Target, an RNA pyrophosphohydrolase from Actinomycetes: METTTHRRAVRIICLDAADRLLLLHWRDPATGTLLWEPPGGGVEPGETPLEAARRELFEETGLVPAAVSDRSVPVARDVRWNGRRYTGTEDFFLARFTGERPAPTRAGLLPRERAHLRGHAWLTRSGVAELRDPVEPPRLAAVLSALAPETPRPGGP

Starting design, an 88-residue minibinder: MLTPEQRERRLRIIKILFNMHKEQYKEAKEKGAGPSLEEILSTYRFYLPRFKKDPILKKKAIEEYEKAIKKGYVDENIEELMKLFMKN

A model of the two together, with the target as the first chain:
């Protein structure tokens, strides 16, 4: 029996110095299926969405909360996970880092989260398109374009 | 009110926060890498109000701070933030 949950949640689009995106690789505990998704999670009582994004980034990755700017786009979500269906609009915040592939830590994850996190990847935008497992949200490329449009590099002389 | 799961996560975060400073010094001396002092300070400023609202978390934060200061791993700016944190 499918349970539908309407929750307030946020996600963080993390871009490194070379414009790579951070994705976390999760295994659904109910079905065993695999999923790539940006860091994120639910908004707690008394938090703004930005505060939640900063907290979730640190909790899931150990990357510094200050990297998350107050630049976001709303994204409609409809995803099934752990026997539940989550619907609603989530705010996707932009975080930029000055280094390449800053290393996330799992130290802030609860034991059940660590049991279902298979790993992470820093991916170019084209590398995301080549992933074999599903990526959330399905239109991640559109979210990236809205938050951080690619700018052609200046040519030579 | 925090759920038991949320409190467990906060307790883990408290330990990470007060150990972050130690790792910064080691990496800065060896590699010049890791988060800057300002990034570390901003993380304390973000989390300390959250810990203050829950008596169990406040107590744990003070305990971890006292361990860190005893070991000499605490920057004077963090000491200032913790003095304000403990004042109430």
């Amino acid at each position: 029996m499918e349970t539908t949950t309407h929750r307030r949640a946020v996600r963080i689009i993390c871009l490194d110095a070379a414009d790579r995106l951070l994705l976390l690789h999760w295994r659904d505990p109910a079905t065993g299926t695999l999923l790539w998704e940006p860091p994120g999670g639910g908004v707690e009582p008394g938090e703004t969405p930005l505060e939640a994004a900063r907290r979730e980034l640190f909790e899931e990755t150990g990357l510094v909360p200050a990297a998350v700017s107050d630049r976001s786009v709303p994204v409609a979500r409809d995803v099934r996970w752990n026997g539940r269906r989550y619907t609603g609009t989530e705010d996707f915040f932009l975080a930029r880092f000055t280094g390449e592939r800053p290393a996330p830590t799992r130290a802030g994850l609860l034991p059940r989260e660590r049991a279902h996190l298979r790993g992470h990847a820093w991916l170019t935008r084209s590398g995301v398109a080549e992933l074999r497992d599903p990526v959330e949200p399905p239109r991640l490329a559109a979210v990236l374009s809205a938050l951080a449009p690619e700018t052609p590099r200046p040519g030579g002389p | 009110m925090l759920t038991p799961e949320q409190r467990e996560r906060r307790l883990r975060i408290i330990k990470i926060l007060f150990n972050m400073h130690k790792e910064q010094y080691k990496e800065a001396k060896e590699k010049g890498a890791g988060p800057s002092l300002e990034e570390i300070l901003s993380t304390y400023r973000f989390y300390l109000p959250r810990f203050k609202k829950d008596p169990i978390l406040k107590k744990k934060a003070i305990e971890e701070y006292e361990k860190a200061i005893k070991k000499g791993y605490v920057d004077e700016n963090i000491e200032e933030l913790m003095k304000l944190f403990m004042k109430n």

The site is a largely helical surface of the target, where the nonpolar F58, V64 and P65 lie beside the charged E44, R55 and E59. A second stretch of the target, from A107 to R114, adds L110 and more charged side chains. Helix 1 of the binder spans both regions, while helix 2 lies against target residues between E47 and P65.

All structures and mutation effects described here come from computational prediction, not from measurement. Each trial mutates the parent, meaning the best design up to that point.

## Trial 1: R10M

Binder R10, in helix 1, forms salt bridges with target E44 and E59 but also sits near the positive charge of target R55. Replacing it with methionine is predicted to be neutral, and the starting design remains the parent. M10 makes no lasting contact with the target, and binder Q6 loses its hydrogen bond to target E44. Relief from repulsion may roughly cancel the lost attraction.

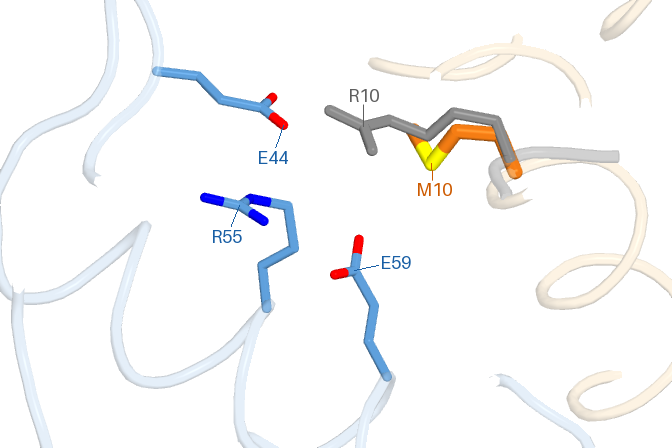
R10M beside target E44, R55 and E59, with the old side chain in gray, the new one in orange and target residues in blue. Here and below, any dashes link polar atoms that lie close in one sampled model; the text goes by what most predictions agree on, which may be fewer bonds.

## Trial 2: Y47M

In helix 2, binder Y47 rests against target F58. Methionine here is predicted to be beneficial, so Y47M is carried forward. M47 keeps the contact with F58, while binder L17 now reaches the same ring and binder R12 meets target G108. A slimmer, more flexible side chain probably lets both helices settle around F58.

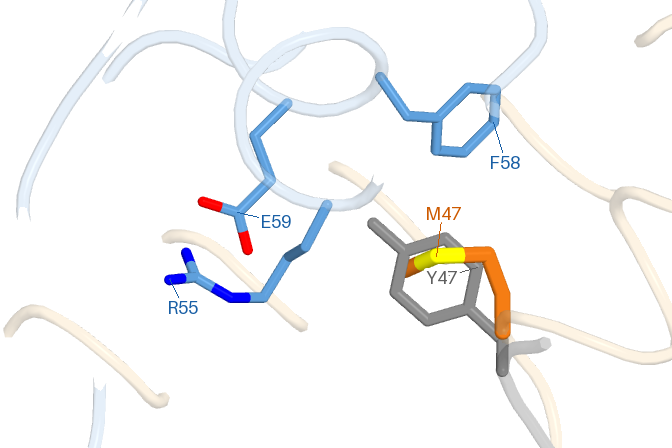
Y47M with target R55, F58 and E59.

## Trial 3: I16H

This mutation puts histidine in place of binder I16, a helix 1 residue touching target F58 and A107. The predicted effect is neutral, and the parent keeps isoleucine. H16 holds both partners and adds target T105, while binder R12 loses touch with target G108. The position seems to accept a more polar side chain that covers the same surface.

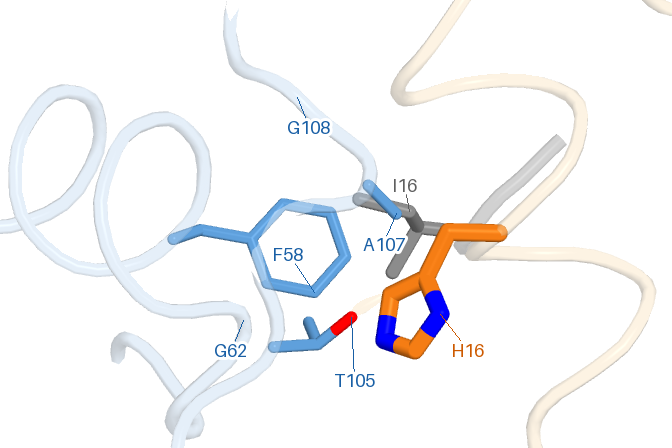
I16H among target F58, G62, T105, A107 and G108.

## Trial 4: R9Q

In the parent, R9 of helix 1 lies along target E59 and L110 and forms a salt bridge with target E113. The change to glutamine is predicted to be deleterious and is dropped. Q9 still touches E59 and L110 and makes a hydrogen bond to the backbone of target G108, but the salt bridge is gone, as is the contact between binder R12 and G108. An uncharged amide is probably a poor substitute for a positive charge in this acidic patch.

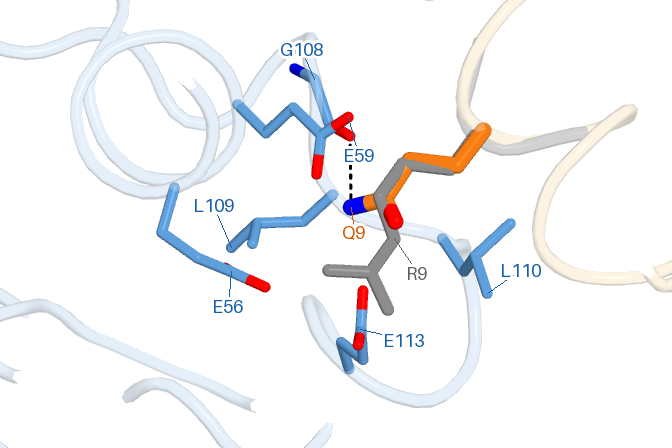
R9Q with nearby target residues, including E59, G108, L110 and E113.

## Trial 5: T43I

Binder T43, which contacts target F58 and P65 from helix 2, becomes isoleucine. The prediction is a deleterious effect, so threonine stays. I43 retains those partners and adds target V64, and binder E5 and Q6 gain packing against target R112 and E44, respectively. However, binder I16 parts from target F58, binder P35 from target V64 and binder R12 from target G108, while binder R9 comes near the like charge of target R55. The extra bulk may nudge the binder into a poorer overall fit.

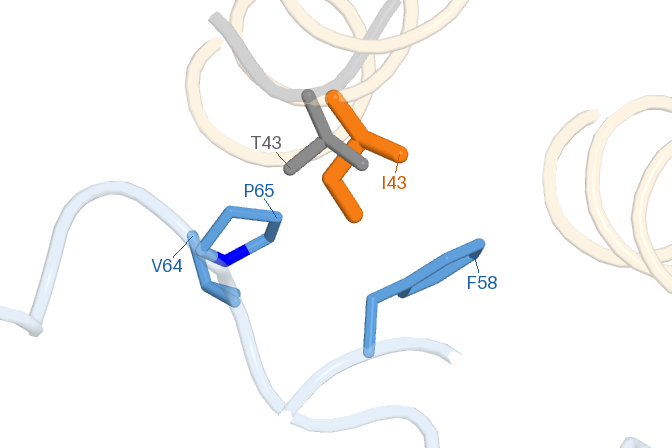
T43I next to target F58, V64 and P65.

## Trial 6: R9W

Tryptophan now replaces binder R9, the helix 1 residue that touches target E59 and L110 and pairs with target E113. This is predicted to be strongly deleterious, and the parent is unchanged. W9 lies against target E59, E60 and E113 and forms a hydrogen bond to the E59 backbone. The salt bridge and the L110 contact disappear, and binder R12 leaves target P111. As with glutamine, losing the charge is the likely cost, perhaps compounded by wedging a large ring among carboxylates.

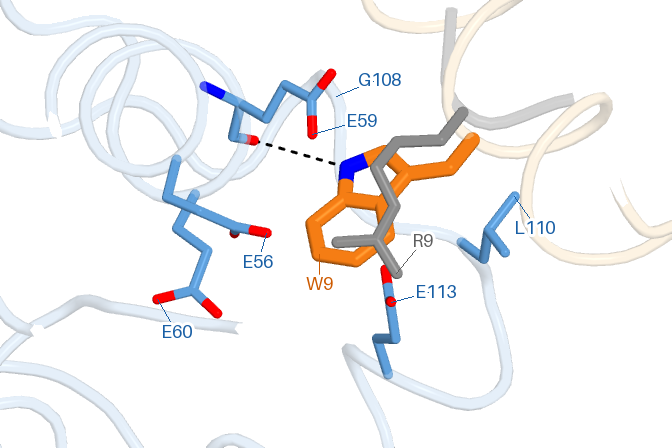
R9W amid target E56, E59, E60, G108, L110 and E113.

## Trial 7: F46Q

The ring of binder F46, in helix 2, nestles against target E51, R54, R55 and P65. Swapping it for glutamine has a strongly deleterious predicted effect, and the mutation is discarded. Q46 only grazes those residues, although binder R50 gains a salt bridge to target E44. Glutamate and arginine have nonpolar stems beneath their charged tips, and together with proline these probably form a surface better suited to a broad aromatic ring than to a polar amide.

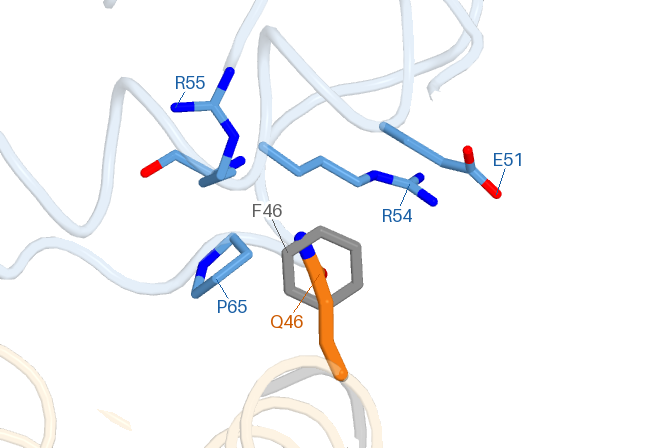
F46Q facing target E51, R54, R55 and P65.

## Trial 8: F46V

The same binder residue, F46, with its contacts to target E51, R54, R55 and P65, is changed to valine. F46V is predicted to be deleterious, though less so than F46Q, and phenylalanine is retained. V46 reaches R54 and P65 but not E51 or R55. Gains elsewhere, such as binder M47 touching target R55, apparently do not compensate. Taken together, the two substitutions suggest that this position needs size as well as hydrophobicity.

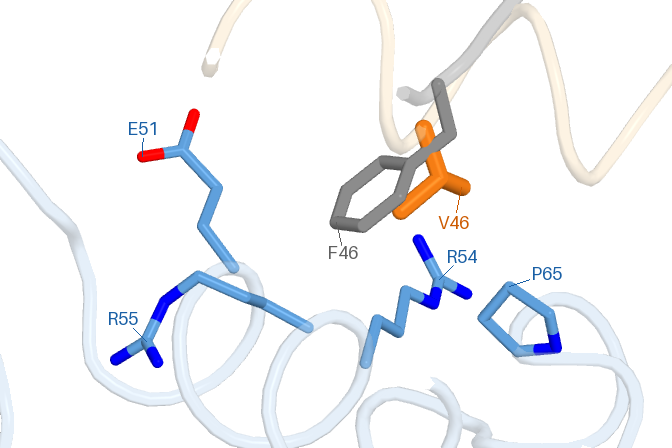
F46V facing target E51, R54, R55 and P65.

## Trial 9: K22G

Binder K22 belongs to helix 1 and has no persistent contact with the target. Glycine in its place is predicted to be beneficial, making K22G/Y47M the parent. G22 does not engage the target either, but its neighbours rearrange. Binder H21 now touches target F58 and forms a hydrogen bond to the backbone of target G62, and binder M20 moves from F58 to target T105. Binder R10 loses both its salt bridge to target E59 and its closeness to target R55.

The benefit appears to be indirect. Glycine usually destabilizes a helix, but here its flexibility may let this part of helix 1 adjust to the target.

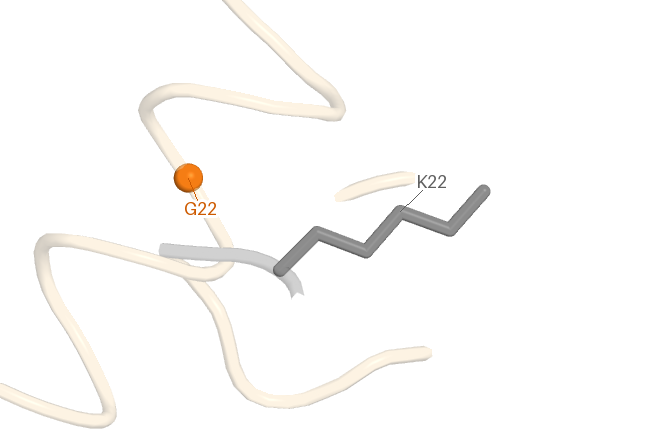
K22G, with the old binder overlaid on the new pose and no target residue near enough to be drawn.

## Trial 10: G34K

Lysine is substituted for binder G34, a loop residue with no stable partner on the target. The result is predicted to be neutral, and the mutation is not kept. K34 touches target T98 and forms a hydrogen bond to its backbone, while binder R10 is again close to target R55. An exposed contact made by a flexible side chain at the rim probably adds little.

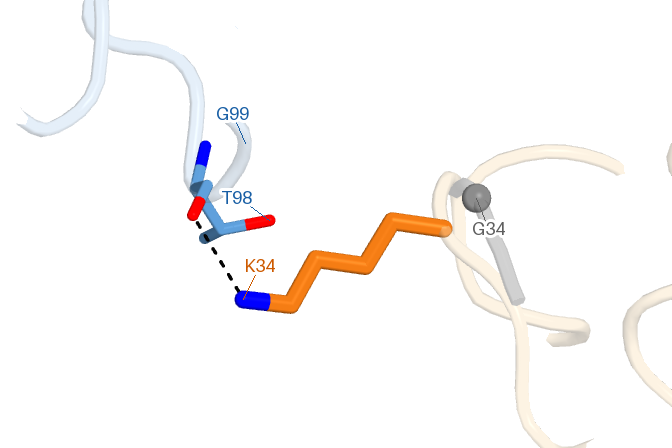
G34K near target T98 and G99.

## Trial 11: I13K

Binder I13 points from helix 1 onto target F58 and E59. A lysine there is predicted to be strongly deleterious, leaving the parent as it is. K13 keeps both contacts and forms a salt bridge with E59, but it also brings a positive charge near target R55, and binder R9 no longer rests against E59. Repulsion, along with the cost of shielding a charge from water beside F58, probably outweighs the new ion pair.

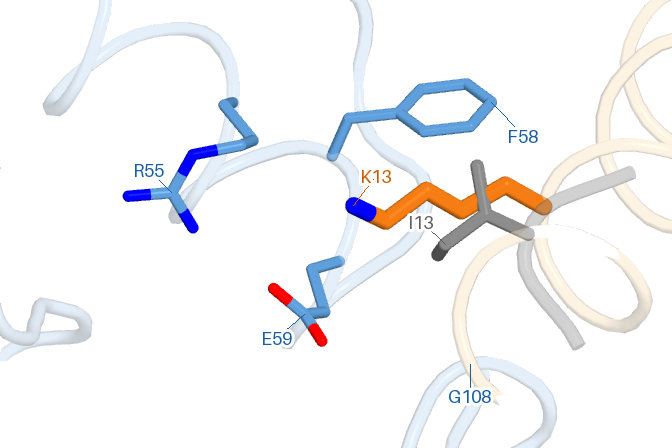
I13K with target R55, F58, E59 and G108.

## Trial 12: E5Y

Near the start of helix 1, binder E5 touches target L110 and forms a salt bridge with target R112. Tyrosine makes no appreciable difference to the prediction, so glutamate stays. Y5 keeps L110 and trades the salt bridge for packing and a hydrogen bond with target E113. Binder Q6 also gains a hydrogen bond to target E44, and binder R9 a salt bridge to target E56. The old and new arrangements seem to be of similar value.

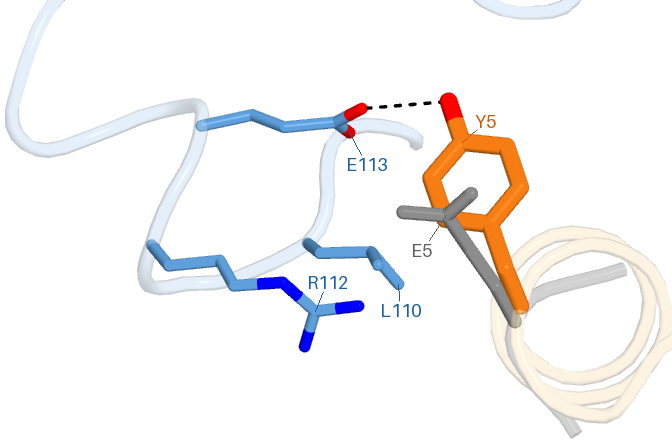
E5Y alongside target L110, R112 and E113.

## Trial 13: I13R

Arginine takes the place of binder I13, the helix 1 side chain lying against target F58 and E59. The predicted effect is strongly deleterious, and the mutation is set aside. R13 forms salt bridges with target E44 and E59, but it leaves F58 and presses against the similarly charged target R55. As with lysine, a long cationic side chain seems to fit badly here even when it finds acidic partners.

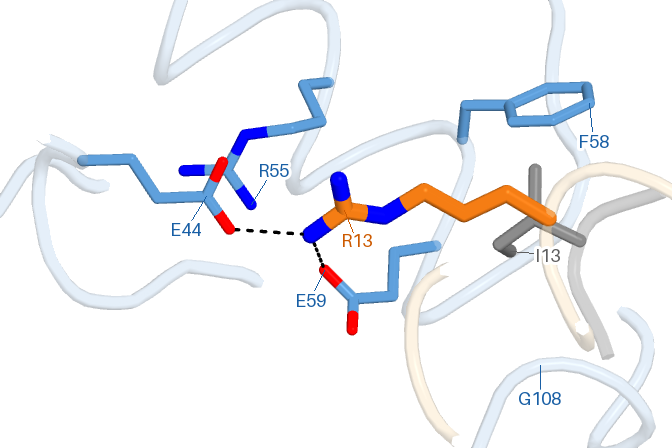
I13R among target E44, R55, F58, E59 and G108.

## Trial 14: R12I

Binder R12, in helix 1, contacts target G108 and P111, with its charge close to that of target R114. Mutation to isoleucine is predicted to be neutral and is not carried forward. I12 removes the charge conflict, keeps G108 and exchanges P111 for target L110. Binder E8 gains a salt bridge to target R112, and binder I16 reaches G108. These changes look favorable, so the contacts alone do not explain the lack of benefit.

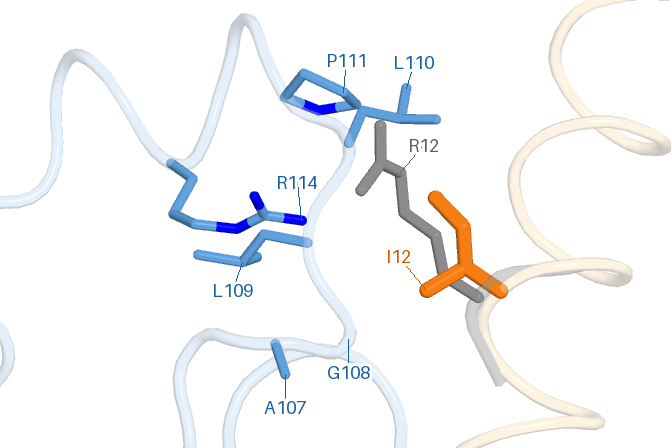
R12I beside target A107 through P111 and R114.

## Trial 15: I13A

Binder I13, in contact with target F58 and E59, is shortened to alanine. This mutation is predicted to be beneficial and joins the parent. A13 touches only F58. Binder R9 gains a salt bridge to target E56, and binder Q6 meets target E44. Binder R50 moves away from target R55 and loses its salt bridge to target E47, while binder R10 comes close to R55. Considering lysine and arginine as well, space at position 13 is probably tight, and a small uncharged residue may let helix 1 seat better.

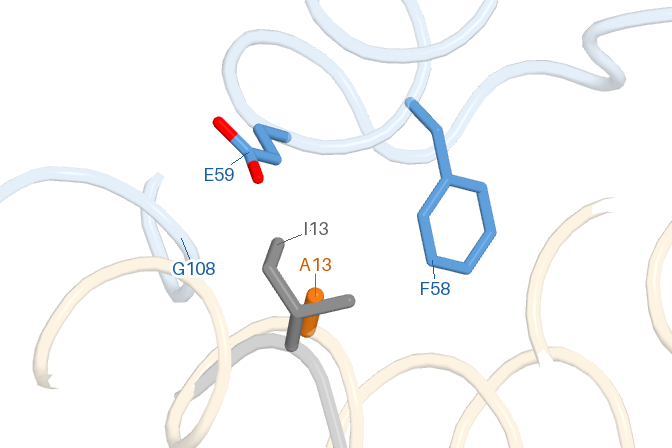
I13A with target F58, E59 and G108.

## The final design

The best design overall is I13A/K22G/Y47M. It is predicted to be far better than the start, and its interface is modelled with confidence.

Final sequence: MLTPEQRERRLRAIKILFNMHGEQYKEAKEKGAGPSLEEILSTYRFMLPRFKKDPILKKKAIEEYEKAIKKGYVDENIEELMKLFMKN

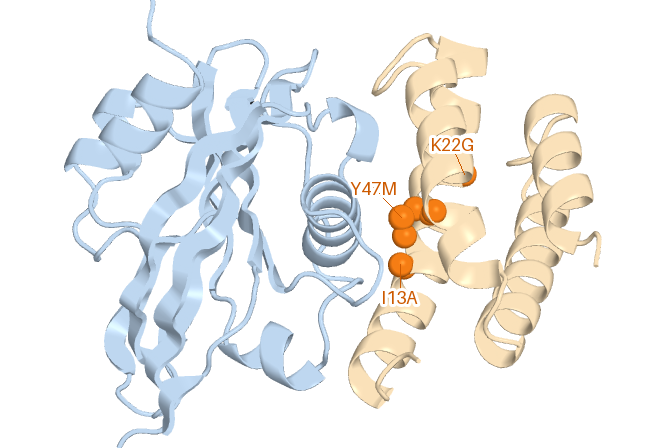
The whole final complex, with the target in pale blue, the binder in pale orange and the side chains that differ from the start as orange spheres.

## What this target wants from a binder

The predictions favor a mostly nonpolar enclosure around target F58, formed in the final design by binder A13, I16, L17, H21, T43 and M47. Fit seems to matter more than bulk: alanine is preferred to isoleucine at 13, threonine to isoleucine at 43, and methionine to tyrosine at 47. Glycine at binder position 22 also helps, possibly by letting H21 reach target F58 and G62.

On either side of that core, the predictions favor a large aromatic residue at binder position 46, covering target E51, R54, R55 and P65, and arginine at position 9, pairing with target E56, E59 and E113. Binder positions 5, 10, 12, 16 and 34 each tolerate the one substitution tried.

The changes to avoid are a long positive side chain at 13, loss of the charge at 9, a smaller or polar residue at 46, and added bulk at 43. A new salt bridge or hydrogen bond is not enough to make a mutation favorable, particularly when it also places a positive charge beside target R55.